# A nanobody against a cytoplasmic protein from Paraburkholderia lacunae

The site on this cytoplasmic protein from Paraburkholderia lacunae poses a mixed chemical problem. Its helices carry aromatic and methionine side chains beside charged ones, and a largely polar loop runs alongside. A nanobody must cover the nonpolar surface without leaving polar groups stranded. All structures and binding outcomes here are predictions, with no measured affinities behind them.

Target: MIEDRDLALEVSNRMLKINASIDDSIIFVQQHCSVEEIERFKMAMGEVMYKVFEEALIPIYKKHPDLVPKGQRVSGIND

Starting nanobody: QVQLVESGGGLVQAGGTLKLSCAASGSISDLVRMAWYRQAPGKQRELVASIRIGGRTEYADSVKGRFTISKDNAENTLYLRMNSLKPEDTAVYYCKAEKVDATTLVAYWGQGTQVTVSS

Structure prediction before any mutation:
Amino acid sequence: MIEDRDLALEVSNRMLKINASIDDSIIFVQQHCSVEEIERFKMAMGEVMYKVFEEALIPIYKKHPDLVPKGQRVSGIND
Amino acid sequence: QVQLVESGGGLVQAGGTLKLSCAASGSISDLVRMAWYRQAPGKQRELVASIRIGGRTEYADSVKGRFTISKDNAENTLYLRMNSLKPEDTAVYYCKAEKVDATTLVAYWGQGTQVTVSS
Repeated sequence: MIEDRDLALEVSNRMLKINASIDDSIIFVQQHCSVEEIERFKMAMGEVMYKVFEEALIPIYKKHPDLVPKGQRVSGIND
Repeated sequence: QVQLVESGGGLVQAGGTLKLSCAASGSISDLVRMAWYRQAPGKQRELVASIRIGGRTEYADSVKGRFTISKDNAENTLYLRMNSLKPEDTAVYYCKAEKVDATTLVAYWGQGTQVTVSS
């Protein structure tokens, strides 16, 4: 994906921040919305987070496996 | 946790049809992708077909037009309909399910079901 390790690290951190914001939004929905709305939103946002892994994070980690955050599992990389 | 149990494997003659099932149970409401993989003796495990929670499917080139992946959301069961089977399709077929969160993509696997295609 990205050859330079320092740039790959920066991009990967930006992608993780996007997923963290999505996760924060799920938490907000869980606290304020109906069970049906929670289920729909979690399913939809799961697709988005998966796409961030598929299109950005996994290609970066295949080139730079040491960038996977310590203690985290990523299917196809360190499983 | 997620448990996956495959069934429907067996012995079939070339040109025949089989339908594999994978029953999913446990904490399954947040699965984002399910897939079938296969592993023939002496070979690496390979993707056969996958389906995303939104319904989008992918197929290996070697099975396109012969195999169909589908999911019954009410029964939480993944299917693989295999038509026009060839001896080369002989393998153990595994069900895979994936969950995602902000920092992890976690895979769960079934025990596998044997498919043997005789010539």

Numbering is sequential along each chain rather than by an antibody scheme. Mutations are always in the binder, and each mutant is built on and compared with the running best, initially the starting design.

## CDR3 and the aromatic patch

L105F ranks about the same and is not kept. Like leucine, the CDR3 phenylalanine rests on the target's Tyr50 and Phe53 and keeps backbone hydrogen bonds to Arg73 and Ser75. It reaches target Ile58 but packs less against Ser75, so the ring seems tolerated without benefit.

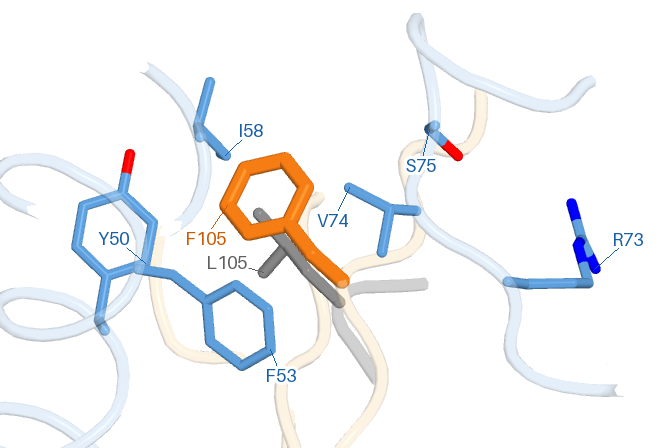
L105F near target Tyr50, Phe53 and Ile58, with the old side chain gray, the new one orange and target residues blue. Each close-up shows one of several predicted models, with close polar atoms joined by dashes; the text counts only contacts that most of the models share.

V100Y with T104V ranks worse. Binder Val100 lies against target Gly46, Met49 and Phe53; tyrosine packs only on Met49 and hydrogen-bonds to the helix backbone. Binder residue 104 moves from target Gln72 to Val74. The whole pose shifts, possibly to accommodate the ring.

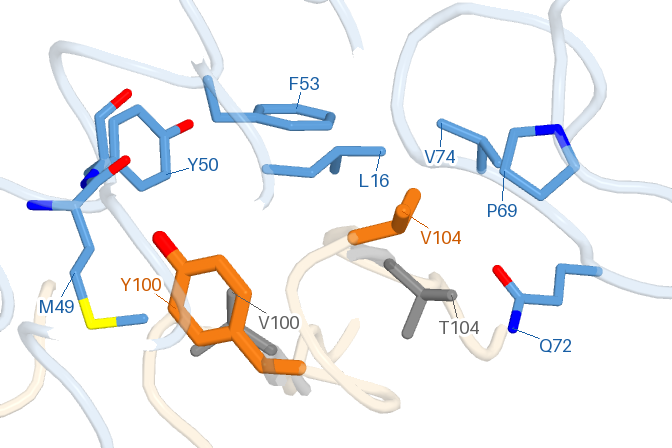
V100Y and T104V near target Met49, Tyr50 and Val74, with the old binder laid onto the new pose.

With R33Y and T104Y, the modelled interaction gets weaker. In CDR1, Tyr33 still touches target Tyr50 but lacks arginine's hydrogen bond to it. Binder Tyr104 only grazes the target, where threonine sits against Gln72. Either loss could matter.

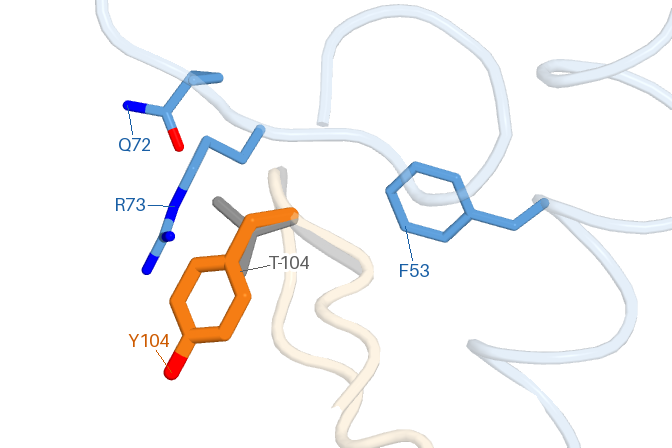
T104Y beside target Phe53, Gln72 and Arg73.

The mutant carrying I53Y and T104L ranks worse. CDR2 residue 53 keeps target Met43 but loses Glu47, while binder Leu104 adds target Pro69 to its Gln72 contact. Binder Val32, Val100 and Ala102 each lose some packing, suggesting that the bulkier pair unsettles the fit.

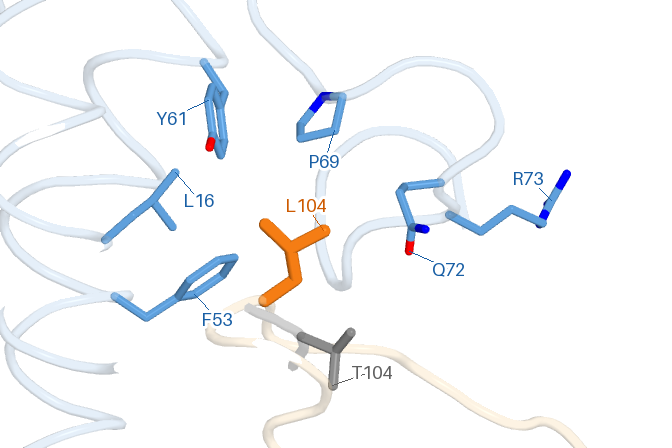
T104L near target Pro69, Gln72 and Arg73.

## The helical faces

G54K with A102P ranks better and becomes the running best. Where glycine hardly reaches the target, the CDR2 lysine lies along Met43 and Glu47, bringing positive charge to an acidic surface. Binder Pro102 retains target Asn19 and Asp23, gives up Ala20 and may stiffen CDR3. Binder Thr104 also gains a hydrogen bond to the backbone of target Arg73. Neither mutation can be credited alone.

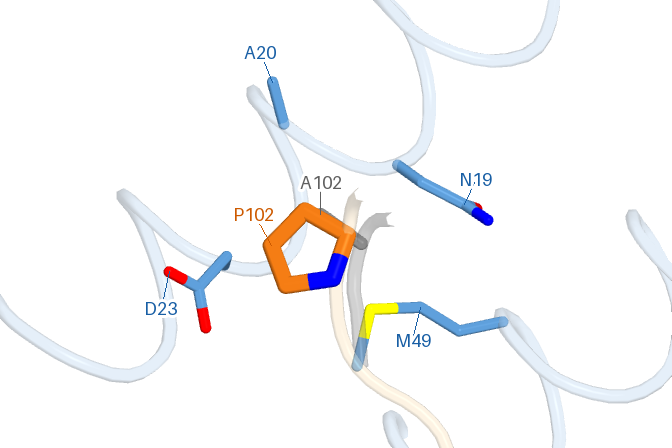
A102P beside target Asn19, Ala20 and Asp23.

L105I makes the modelled interaction stronger and is carried forward. Isoleucine touches the same target residues, Tyr50, Phe53 and Ser75, while binder Glu98 replaces Arg33 as Tyr50's hydrogen-bond partner. Branching near the backbone may favor an extended strand, though the contacts do not settle the cause.

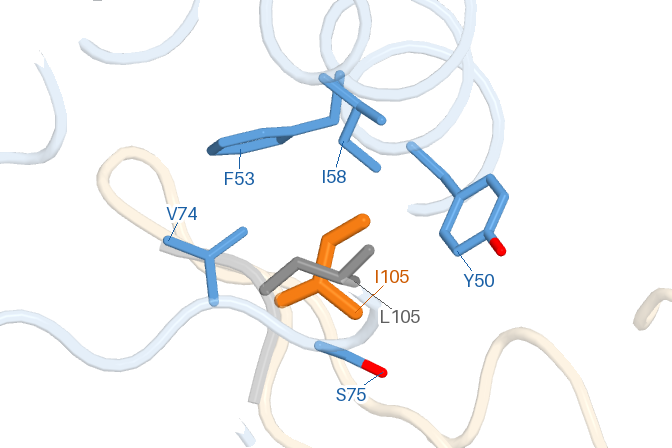
L105I against target Tyr50, Phe53 and Ser75.

## The target loop and its neighbors

T104V alone ranks far worse. Valine has nearly threonine's shape and packs on target Gln72 and Arg73, but it has no hydroxyl, and the hydrogen bond to the Arg73 backbone disappears. Binder Thr103 also loses its bond to Gln72. This polar network therefore seems more valuable than extra nonpolar contact.

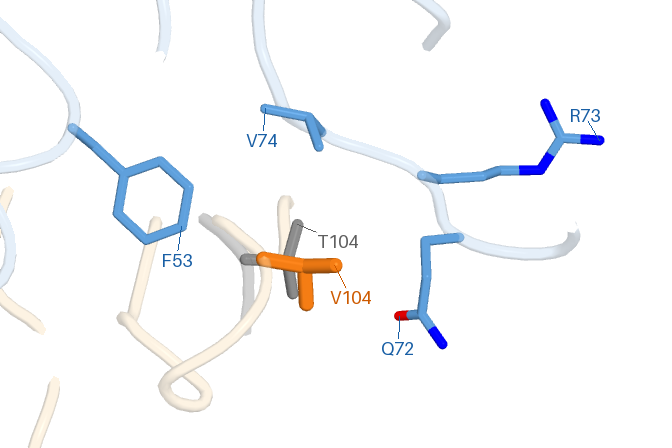
T104V beside target Gln72, Arg73 and Val74.

D101F with T104Q ranks better, and both mutations join the running best. Binder Gln104 preserves the bond to the backbone of target Arg73 and adds packing against that residue. Binder Pro102 gains a backbone hydrogen bond to target Asn19, and Thr103 reaches target Leu16. Phe101, like the aspartate it replaces, merely brushes target Met49 and Phe53, although removing a charge there could help. Their contributions cannot be separated.

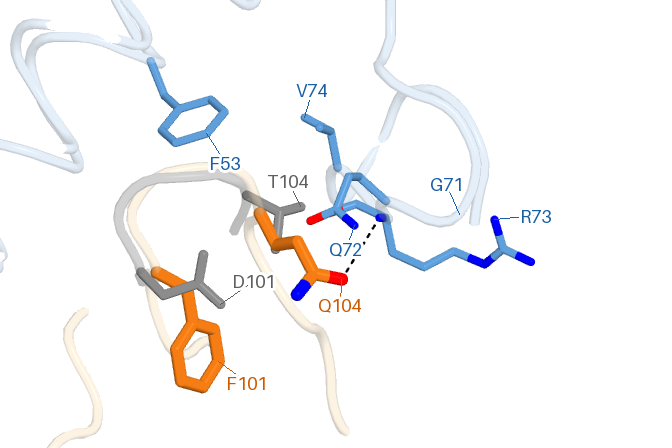
T104Q and D101F, with target Phe53, Gln72 and Arg73.

For T103L with A107T, the modelled interaction is much weaker. Binder Leu103 still contacts target Leu16 and Gln72 but cannot form threonine's hydrogen bond to Gln72. Binder Thr107 adds bonds to target Ser75 and Asp79, which alanine scarcely approaches. New hydrogen bonds at the edge apparently fail to compensate.

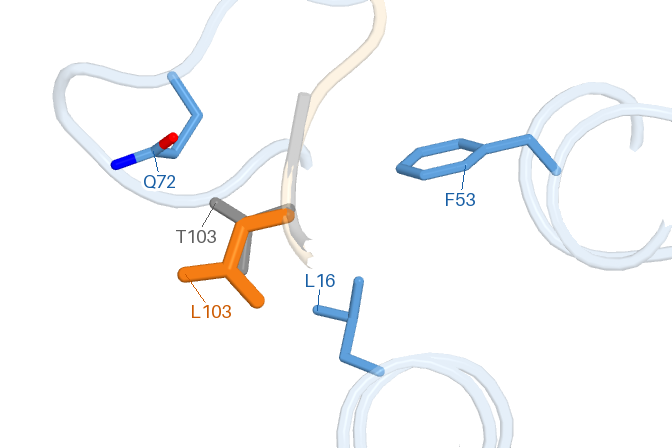
T103L near target Leu16, Phe53 and Gln72.

E98V with Q104H ranks far worse. Binder Val98 leans on target Tyr50 but forfeits glutamate's hydrogen bonds to Tyr50 and Ser75. Binder His104 bonds to target Gln72 and lets go of Arg73. These losses probably outweigh the new salt bridges from binder Arg33 to target Glu47 and Glu54.

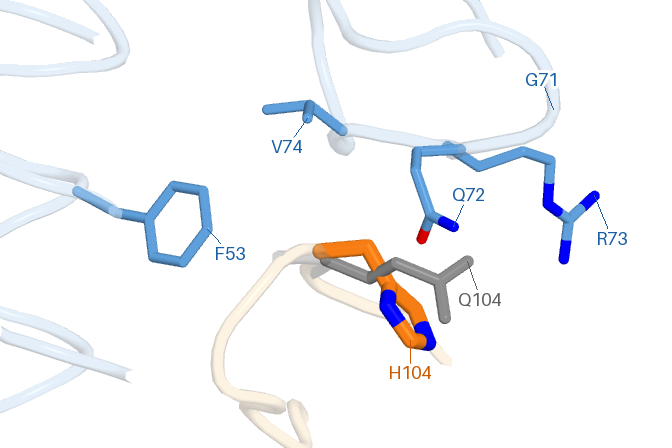
Q104H beside target Gln72, Arg73 and Val74.

## The nonpolar contacts of CDR2 and CDR3

Combining V100E and T103N ranks far worse. No reliable pose emerges, so the new contacts are unknown. Glutamate would bring charge into valine's nonpolar seat by target Met49 and Phe53, a likely penalty, and asparagine might not reproduce threonine's fit against target Leu16 and Gln72.

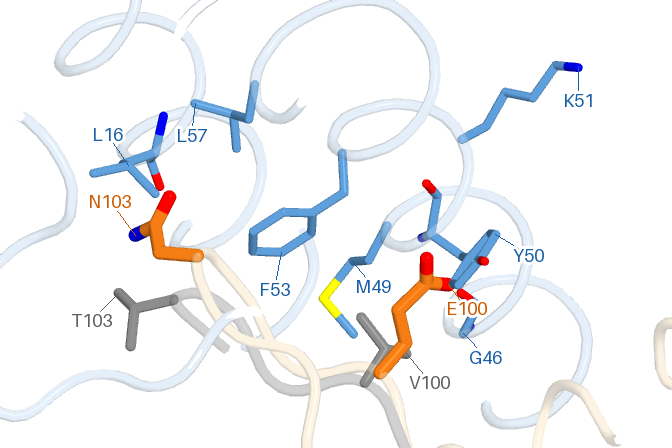
T103N and V100E laid onto the earlier design's pose, near target Leu16, Met49 and Phe53.

I53L with I105Q leaves the modelled interaction much weaker. Binder residue 53 still meets target Met43. Binder Gln105 keeps its backbone bonds but puts a polar amide against target Tyr50 and Phe53, and both it and binder Glu98 lose contact with target Ser75. The amide is the likelier cause, though it is not tested alone.

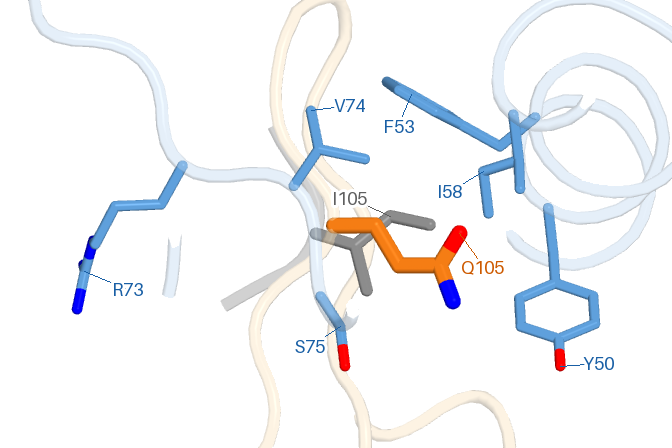
I105Q against target Tyr50, Phe53 and Ser75.

The reversion I105L ranks about the same, so isoleucine stays. Leucine keeps the aromatic contacts and adds target Val74, while binder Glu98 loses its bond to target Tyr50. Isoleucine's earlier advantage thus appears to depend on the surrounding sequence.

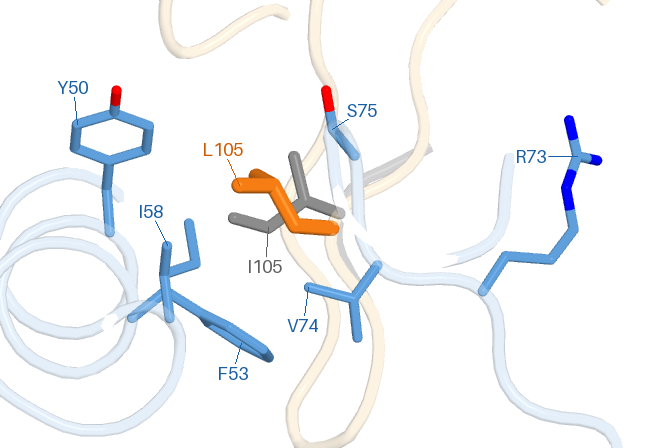
I105L near target Tyr50, Phe53 and Val74.

I53V together with V100G ranks far worse. The complex cannot be placed with confidence. Valine shortens the side chain facing target Met43, while glycine removes the one covering target Gly46, Met49 and Phe53 and may loosen CDR3.

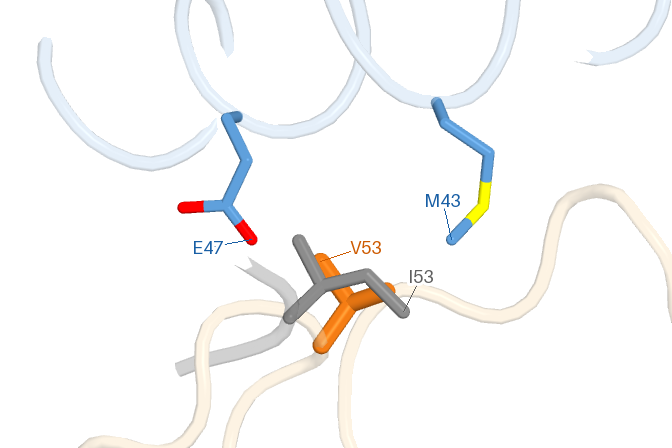
I53V beside target Met43 and Glu47.

With P102L and T103F, the ranking is far worse. Again there is no dependable pose. Proline's constraint beside target Asn19 and Asp23 is gone, as is the hydroxyl facing target Gln72, and the larger replacements may crowd the loop tip.

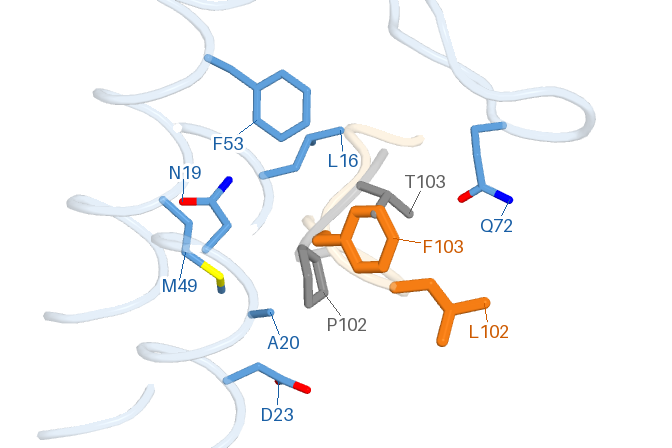
T103F and P102L laid onto the earlier design's pose, near target Leu16, Asn19, Asp23 and Gln72.

## The acidic flank

R52L leaves the modelled interaction essentially unchanged and is not adopted. The CDR2 arginine forms salt bridges with target Glu47 and Glu54 and lies on Tyr50. Leucine gives up the bridges but packs on Glu47 and Tyr50, and binder Val32, Ile53 and Lys54 gain contacts with Glu47. Packing can apparently substitute for charge here.

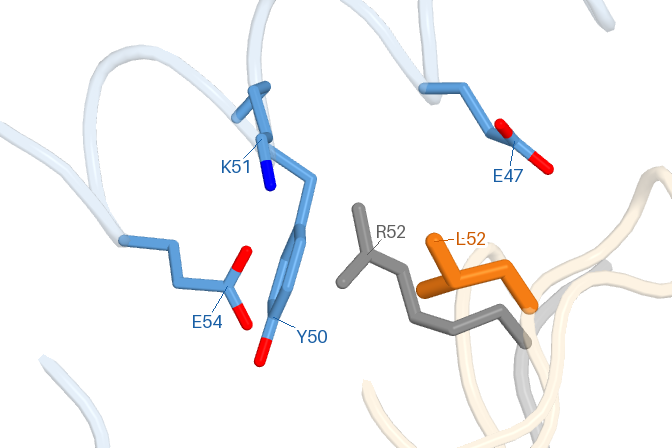
R52L among target Glu47, Tyr50 and Glu54.

R52S with P102A ranks worse. Binder Ser52 hydrogen-bonds to target Glu47 but offers neither the salt bridges nor the cover for Tyr50 that both arginine and leucine provide. Binder Ala102 keeps target Asn19 and loses Asp23. Reduced packing at either position could be responsible.

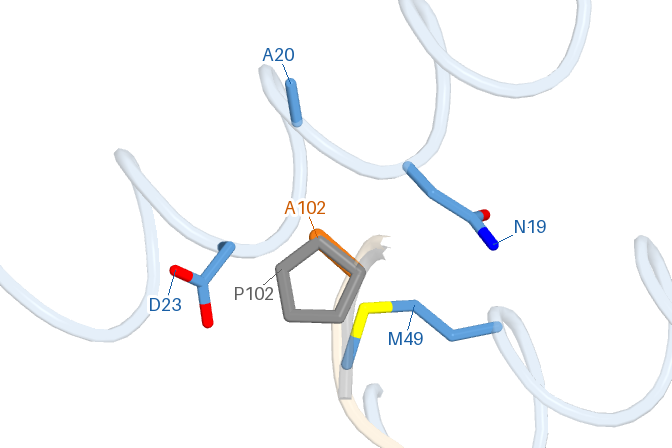
P102A beside target Asn19 and Asp23.

## Where the loop meets the aromatic patch

Q104K paired with I105F ranks far worse. The prediction gives no trustworthy pose. Lysine would replace the amide beside target Arg73 with a like charge. Phenylalanine at binder position 105 is tolerated in the starting design, which casts suspicion on lysine without proving it.

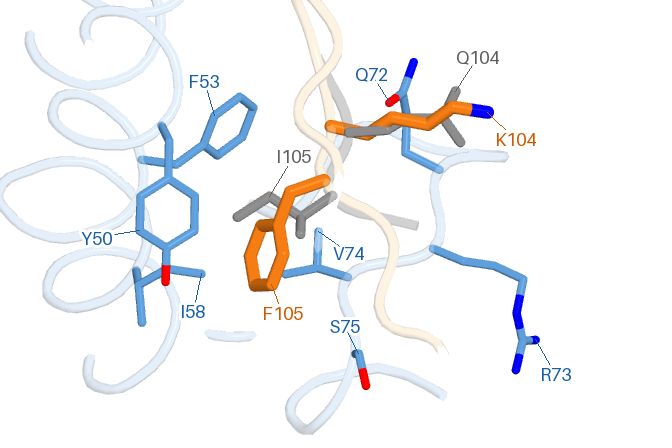
I105F and Q104K, with target Tyr50, Phe53, Gln72 and Arg73.

E98D makes the modelled interaction weaker. Aspartate keeps the charge but is a methylene shorter, and it barely reaches target Tyr50 and Ser75, to which glutamate hydrogen-bonds. Reach appears to matter, beyond charge alone.

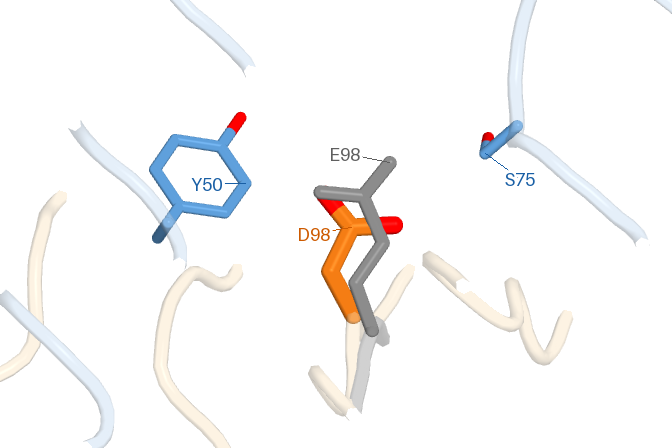
E98D near target Tyr50 and Ser75.

## The resulting design

The best design overall carries G54K, D101F, A102P, T104Q and L105I. It ranks far better than the start, and its interface is confidently predicted.

Final nanobody: QVQLVESGGGLVQAGGTLKLSCAASGSISDLVRMAWYRQAPGKQRELVASIRIKGRTEYADSVKGRFTISKDNAENTLYLRMNSLKPEDTAVYYCKAEKVFPTQIVAYWGQGTQVTVSS

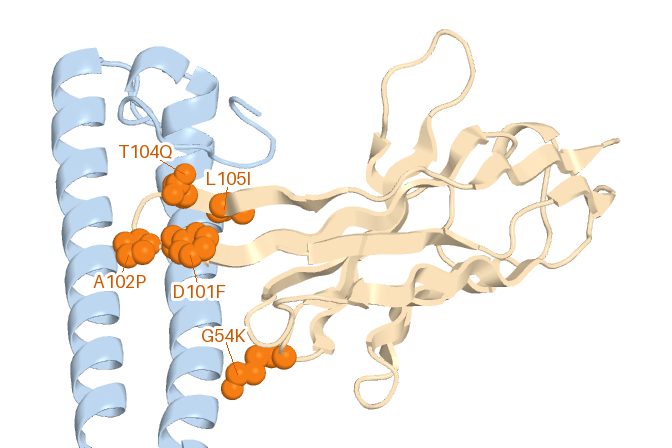
The final complex, with the target pale blue, the binder pale orange and side chains that differ from the start as orange spheres.

## What the target wants

The predictions favor a CDR3 that joins nonpolar packing to well-placed hydrogen bonds. Binder position 100 suits a compact valine against target Gly46, Met49 and Phe53. Position 105 suits isoleucine or leucine on target Tyr50 and Phe53, with its backbone paired to the target loop.

On the polar side, they favor binder Glu98 reaching target Tyr50 and Ser75, Thr103 bonding to target Gln72, and glutamine or threonine at 104 bonding to the backbone of target Arg73. In CDR2, position 52 takes arginine or leucine, both long enough to cover target Tyr50, beside Ile53 on target Met43. Binder Lys54, Phe101 and Pro102 belong to the favored design, but each arrives with another mutation.

The clearest things to avoid are shortening Glu98 and removing the hydrogen-bonding group at 104. Paired mutations also caution against charge, glycine or a large ring at 100, bulky nonpolar residues at 103, lysine at 104 and a polar side chain at 105.